The surface this nanobody covered on its target, a DUF3846 domain-containing protein from Actinomycetes, took in stretches of strand, a little helix and several loops rich in acidic residues. Every structure and binding outcome here was predicted from modelled complexes, and none was measured.

Target sequence: MANAILITPTGDVTEEQVNGLEDFQQHVGGYVEALSSDDGDHTIWLNEEGKIAGLPVNSKGHRIVHELTILAPDDVIVGPVLITGDLADDGETYLPPTKALRERLGLDD

Starting nanobody: QLQLVESGGGLVQAGGSMRLSCAASRNIKGYIVGWHRQAPGKQRELVAKILRTSTDYADSVKGRFTISRDNTKNTVYLQMNSLKVEDTAVYYCAAGLLFSRHEYWGQGTQVTVSS

Computed backbone of the complex, before any changes:
């Protein structure tokens, strides 16, 4: 079952199943950096070295991340953006994104 | 971004107790939070960590120190009992998300245990 949303720099939005560190790294294309949303309902996963590596600006990803958490006015989101829910009670896995976020991105189920 | 501020340090006699606080600037419920310490001339070492209700301690402090959290106050505590001179150090709070290598660090608070 999908537990993540992937937003690519080209603007594609897909649902993904990510389990364990290797899957997170594969989707962002390197070592991961994570941000928690202001309300704690989502975790945003980015390439830790994306700016240094010169990854492309992700305009759609930036808009969505800015809705979920406070960003500095001049900050920019680059590379793939992977979004999960919060850490599950097992302390090892992440919940899927909320229904509200899925609806925001046009992902009905 | 997450900012962490430590407080509660100071001078205490050996055998005494002290409680450190780590106040976070935002929600930390999904974070792994740890207390680290660095004594003069030594490398920084992990003292205790907490994820949800799961805790882990360095052998040197087991039975004397207790880490706890209050998510409604975005604060993590370190209760230090039966303090020894070797516990003298700058204590740092650090927080990170599972799988992320990025950690947020406070500026530290000095704990000095006198004999």
């Amino acid at each position: 079952m999908a537990n993540a949303i992937l937003i690519t720099p080209t603007g594609d939005v897909t649902e993904e199943q990510v389990n364990g560190l290797e899957d997170f790294q594969q989707h962002v294309g390197g070592y991961v950096e994570a941000l928690s949303s202001d309300d704690g309902d989502h975790t945003i996963w980015l390439n830790e070295e994306g700016k240094i590596a010169g990854l492309p600006v992700n305009s759609k990803g930036h808009r969505i991340v800015h809705e979920l958490t406070i960003l500095a006015p001049d900050d920019v989101i680059v590379g793939p953006v992977l979004i999960t829910g919060d850490l599950a009670d097992d302390g090892e896995t992440y919940l899927p994104p909320t229904k509200a976020l899925r609806e925001r991105l046009g992902l009905d189920d | 971004q997450l900012q962490l501020v430590e407080s509660g340090g100071g001078l205490v006699q050996a055998g005494g107790s002290m409680r450190l606080s780590c106040a976070a600037s935002r929600n930390i419920k999904g974070y792994i939070v740890g207390w680290h310490r660095q004594a003069p001339g030594k490398q920084r070492e992990l003292v205790a960590k907490i994820l949800r209700t799961s805790t882990d301690y360095a052998d040197s402090v087991k039975g004397r120190f207790t880490i706890s959290r209050d998510n409604t106050k975005n604060t993590v505590y370190l209760q230090m009992n039966s303090l020894k001179v070797e516990d003298t150090a700058v204590y740092y709070c650090a927080a990170g998300l599972l799988f992320s290598r990025h950690e947020y660090w406070g500026q530290g608070t000095q704990v000095t245990v006198s004999s």

Numbering runs sequentially along each chain, without an antibody scheme. Each mutant was made from, and compared with, the best binder so far, called the template.

Swapping Arg52 to Tyr in CDR2 and Leu98 to Tyr in CDR3 made the modelled interaction far weaker. Arg52 had formed a salt bridge with target Asp86, while Leu98 had rested against target Glu92 and Tyr94. The mutant could not be placed reliably, so lost charge, added bulk or both may have been responsible.

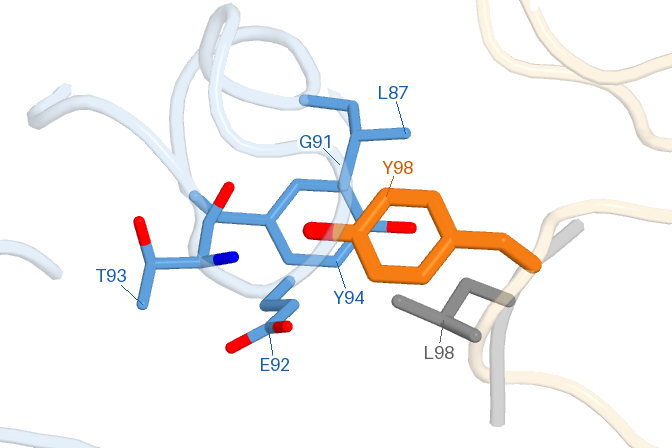
Leu98 to Tyr, overlaid on the template's pose near target Glu92 and Tyr94, with the old side chain gray, the new one orange and target residues blue. Each close-up shows one of several predicted models, with close polar atoms joined by dashes; the discussion ignores those that don't recur across predictions.

The CDR2 mutant Leu51 to Val outperformed the template by a wide margin in silico and replaced it. Leucine had touched target Leu87, whereas valine met Gly91. Binder Arg52 now reached Leu87 and added a salt bridge to target Asp89, although binder Lys29 lost its bridge to Asp86. The smaller side chain may have let CDR2 settle against this acidic loop.

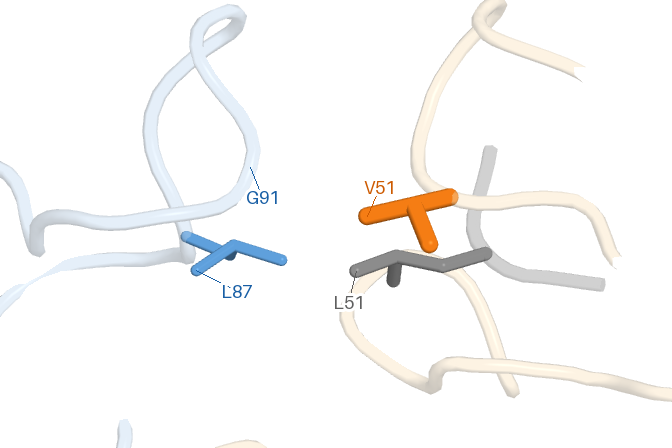
Leu51 to Val beside target Leu87 and Gly91.

With Gly30 to Arg in CDR1 and Phe99 to Val in CDR3, the nanobody was much less likely to bind, by the model. Gly30 had only grazed target Asp86 and Leu87, but Phe99 had nestled among target Gly20, Leu21, Phe24, Trp45 and Tyr94. Valine probably underfilled that hydrophobic pocket, though no dependable complex emerged and neither swap was isolated.

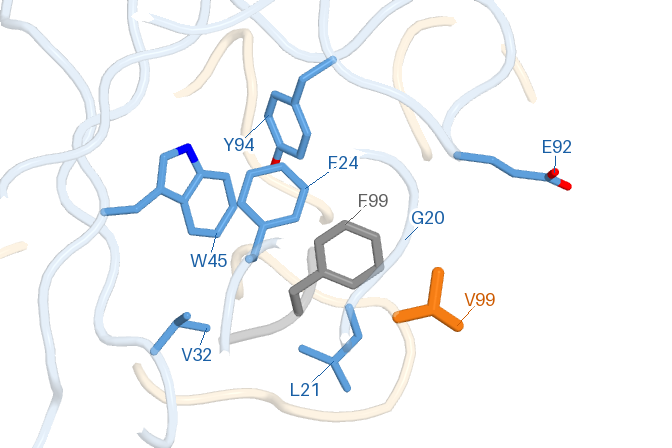
Phe99 to Val, overlaid on the template's pose among target Leu21, Phe24, Trp45 and Tyr94.

Arg26 to Thr in CDR1, paired with Leu98 to His, was expected to hurt badly. Arg26 had made a salt bridge to target Asp38 and hydrogen bonds to Thr69 and the Ser36 backbone; threonine held no lasting contact. His98 kept leucine's target neighbours and added hydrogen bonds to the backbone of Glu92 and to Tyr94, making the missing arginine the likelier cause.

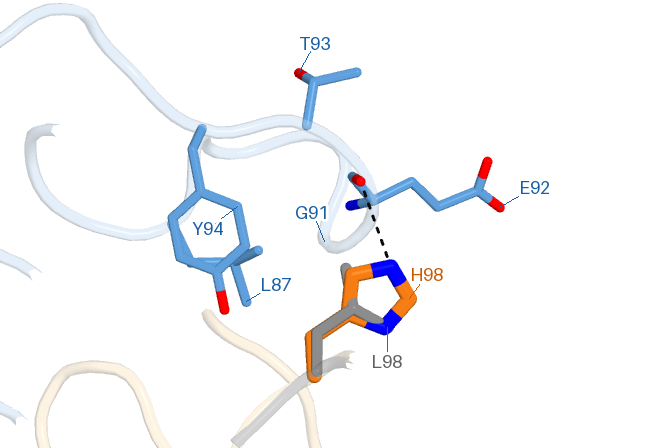
Leu98 to His against target Leu87, Glu92 and Tyr94.

Arg52 to Leu, on its own, severely underperformed in silico. Arginine had lain along the target loop, bridging to both Asp86 and Asp89, and the mutant had no convincing placement. A neutral side chain presumably could not replace that charge pairing.

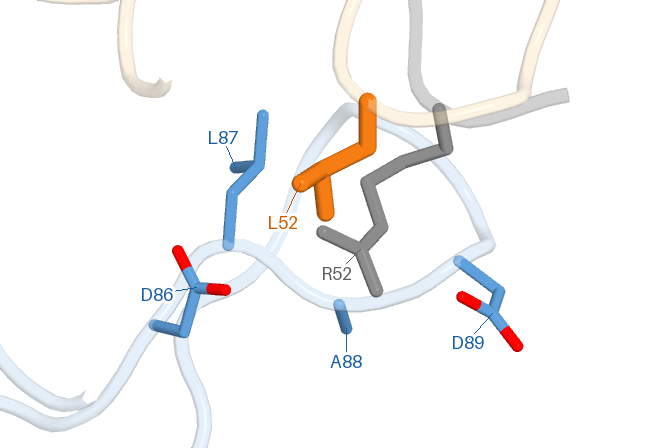
Arg52 to Leu by target Asp86, Leu87, Ala88 and Asp89.

Combining Arg52 to Ile with Leu97 to Trp in CDR3 greatly weakened the modelled interaction. Tryptophan kept leucine's contacts with target Ala34 and Leu35 and extended to Thr43, Trp45 and Tyr94. However, position 52 lost its salt bridges, and binder Arg26 lost its bridge to Asp38. The extra packing apparently could not compensate.

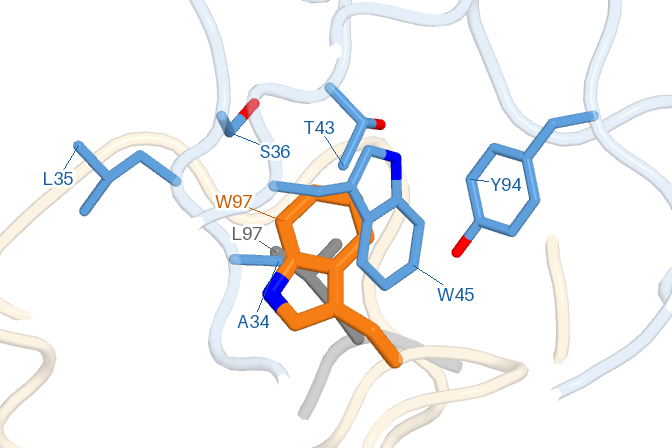
Leu97 to Trp near target Ala34, Leu35, Thr43 and Trp45.

Lys29 to Arg with Gly30 to Asn left predicted binding essentially unchanged, and the template stayed. Arg29 kept lysine's salt bridge to target Asp41 and added one to Asp86, while Asn30 hydrogen-bonded to target Ser36. Losses elsewhere, including the bridge from binder Arg52 to Asp89, may have cancelled those gains.

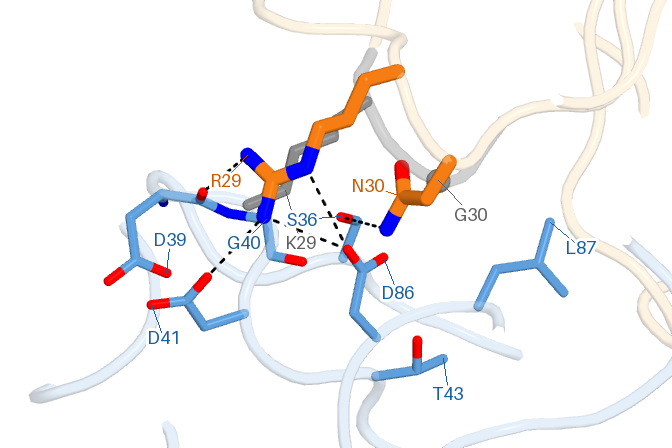
Lys29 to Arg and Gly30 to Asn near target Ser36, Asp41 and Asp86.

The mutant carrying Lys29 to Asn and Leu97 to Lys was more likely to bind, by the model, and became the template. Asn29 gave up the bridge to target Asp41 and found no stable partner. Lys97 still touched target Ala34, but also hydrogen-bonded to Ser36 and Thr43 and paired with Asp86. Lysine's greasy stem and charged tip plausibly suited this mixed patch, although the two swaps were never separated.

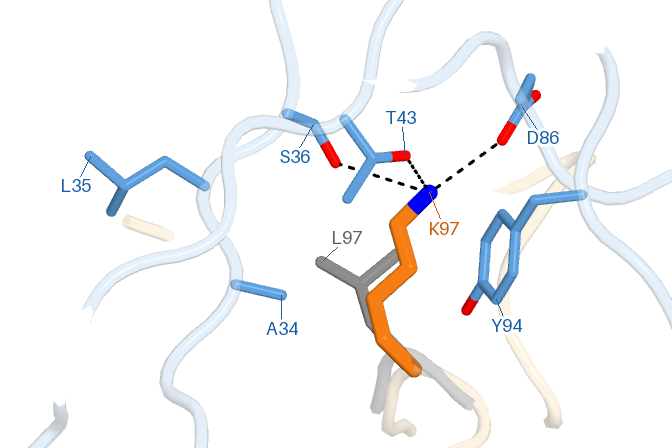
Leu97 to Lys among target Ala34, Ser36, Thr43 and Asp86.

After Arg26 to Lys and the CDR3 swap Arg101 to Met, the modelled interaction got much weaker. Lys26 did not maintain arginine's hold on target Ser36, Ser37 and Asp38, perhaps because it lacked the broad hydrogen-bonding guanidinium group. Arg101 had leaned on target Tyr31 and paired with Glu48, whereas methionine merely brushed Val32. Either loss could have mattered.

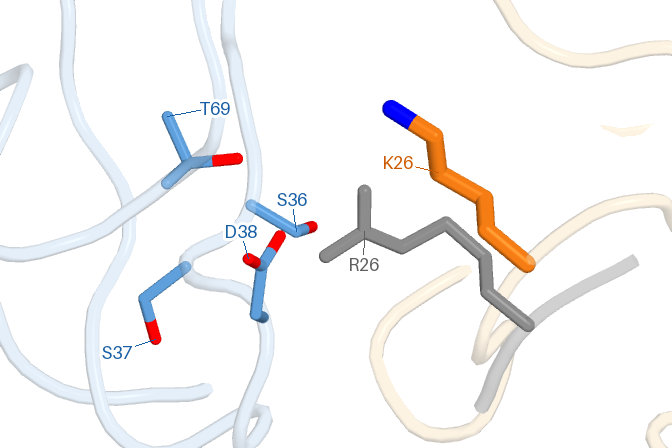
Arg26 to Lys beside target Ser36, Ser37, Asp38 and Thr69.

The single swap Phe99 to Ile was expected to hurt severely. The phenyl ring had sat against target Phe24, Trp45 and Tyr94, and without it the binder's position was uncertain. Hydrophobicity alone seemed insufficient for this aromatic pocket.

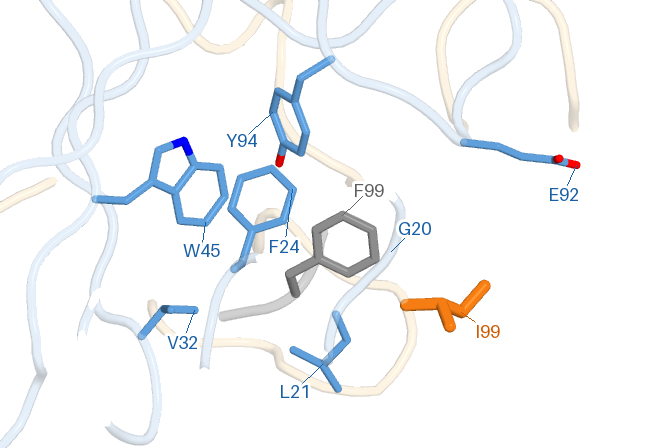
Phe99 to Ile, overlaid on the template's pose among target Phe24, Trp45 and Tyr94.

Phe99 to Trp underperformed the template in silico. Tryptophan touched the same pocket residues as phenylalanine, and binder Arg26 even regained a hydrogen bond to target Thr69, so the contacts did not explain the drop. The larger ring may have fitted less comfortably.

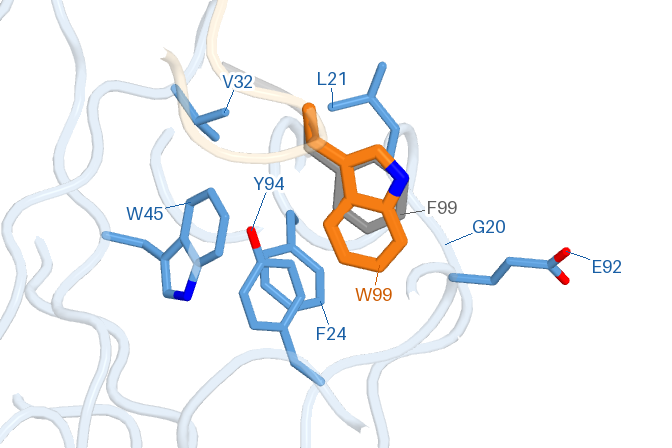
Phe99 to Trp among target Leu21, Phe24, Trp45 and Tyr94.

Changing the binder's Tyr31 to Phe in CDR1 and Arg52 to Lys strengthened the modelled interaction, and both swaps entered the template. Position 31 traded a hydrogen bond to target Ser36 for packing against it. Lys52 followed the same target loop as arginine, but paired with Asp86 instead of Asp89 and hydrogen-bonded to the Leu87 backbone. The gain could not be assigned to either swap alone.

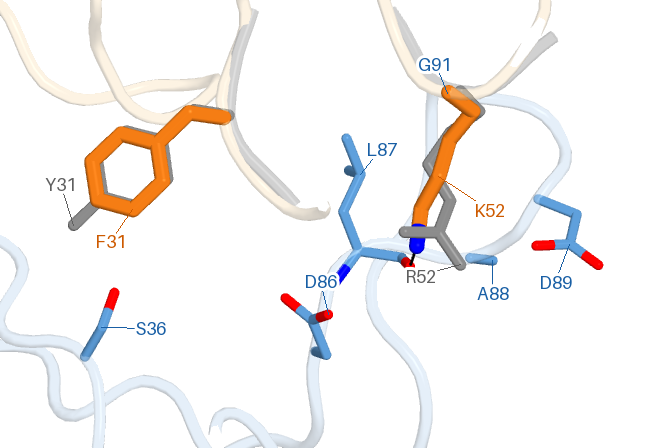
Arg52 to Lys and Tyr31 to Phe near target Ser36, Asp86, Leu87 and Asp89.

Phe31 to Lys made binding far less likely, by the model. Lysine scarcely reached target Ser36, where the ring had rested, and binder Arg26 lost its salt bridge to Asp38. The ring may therefore have helped hold CDR1 in position.

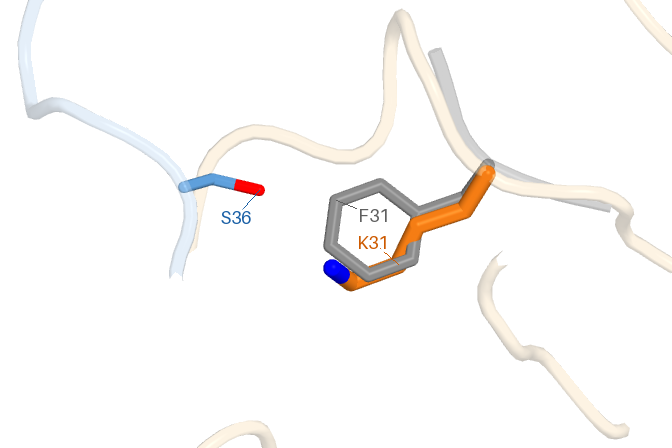
Phe31 to Lys next to target Ser36.

In CDR3, Ser100 to Thr was expected to hurt. Serine had only skimmed target Val32, Glu33 and Ala34. Threonine pressed against the first two, but binder Phe31 lost contact with Ser36 and binder Lys97 with Thr43, suggesting that the added methyl group nudged the binder out of position.

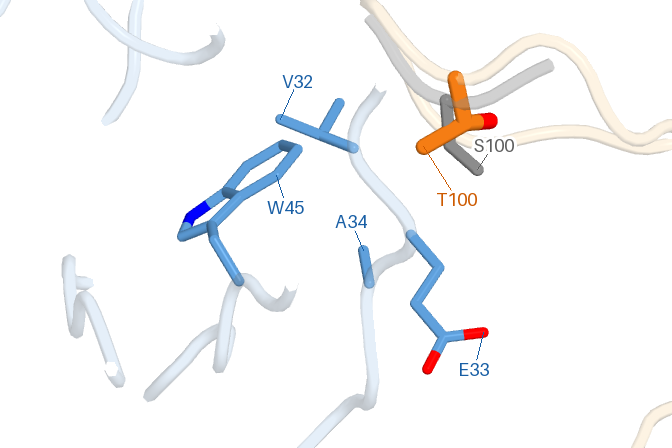
Ser100 to Thr along target Val32, Glu33 and Ala34.

The Gly30 to Arg and Val51 to Ile mutant heavily underperformed in silico. Arg30 gained a salt bridge to target Asp86, and Ile51 reached Leu87 as well as Gly91. Despite further new salt bridges elsewhere, binder Arg26 lost its pairing with Asp38 and binder Phe31 came off Ser36. Added bulk at either site may have displaced CDR1.

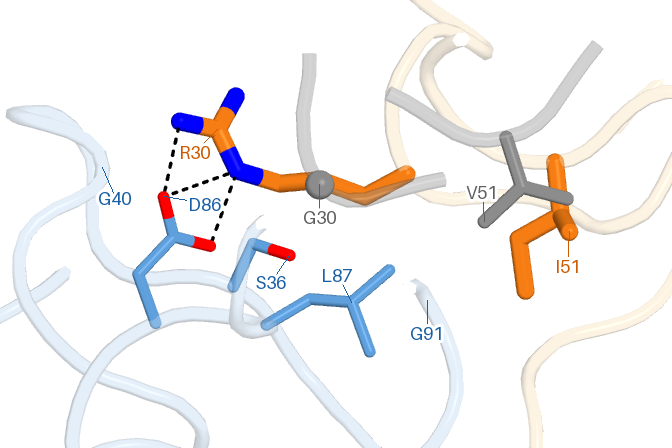
Gly30 to Arg and Val51 to Ile near target Asp86, Leu87 and Gly91.

With Lys52 to Leu, the modelled interaction became far weaker. Lysine had paired with target Asp86, which leucine could not do, and no trustworthy arrangement was found for the mutant. As with the earlier leucine here, the lost positive charge was the probable cause.

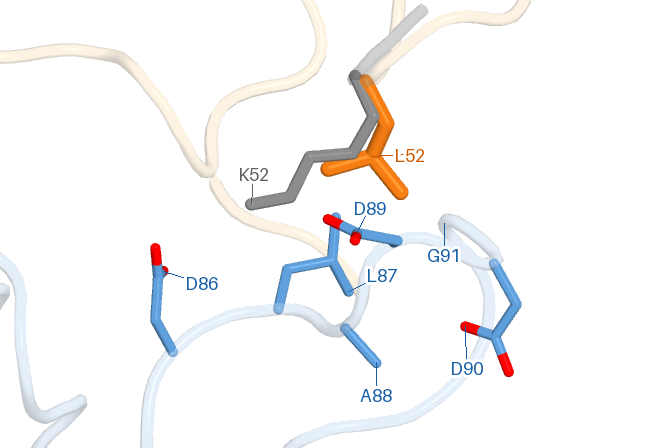
Lys52 to Leu, overlaid on the template's pose by target Asp86, Leu87 and Asp89.

The best design overall carried Lys29 to Asn, Tyr31 to Phe, Leu51 to Val, Arg52 to Lys and Leu97 to Lys. It far outperformed the starting nanobody in silico, and its interface was predicted with confidence.

Final sequence: QLQLVESGGGLVQAGGSMRLSCAASRNINGFIVGWHRQAPGKQRELVAKIVKTSTDYADSVKGRFTISRDNTKNTVYLQMNSLKVEDTAVYYCAAGKLFSRHEYWGQGTQVTVSS

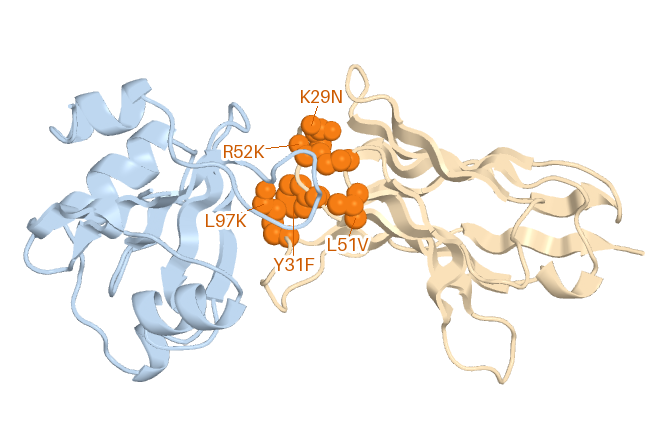
The whole final complex, with the target pale blue, the binder pale orange and side chains that differ from the start as orange spheres.

For this target, the predictions favored a hydrophobic anchor supported by well-placed positive charges. The anchor was binder Phe99 in the pocket lined by target Leu21, Phe24, Trp45 and Tyr94, with binder Leu98 alongside. The binder's charges were Arg26 facing target Asp38, lysine or arginine at 52 on the Asp86 to Asp89 loop, Lys97 reaching Asp86, and Arg101 facing Glu48. Of these, only position 52 was tested by single swaps.

The models also preferred an aromatic ring at binder position 31, a compact valine at 51 and a small serine at 100, while a charge at 29 appeared dispensable. They disfavored neutral hydrophobic residues at 52, aliphatic or oversized replacements for Phe99, lysine at 31 and both mutants containing Arg30. Bulkier side chains that gained local contacts were predicted to be a poor trade when CDR1 lost its hold on target Ser36 or Asp38.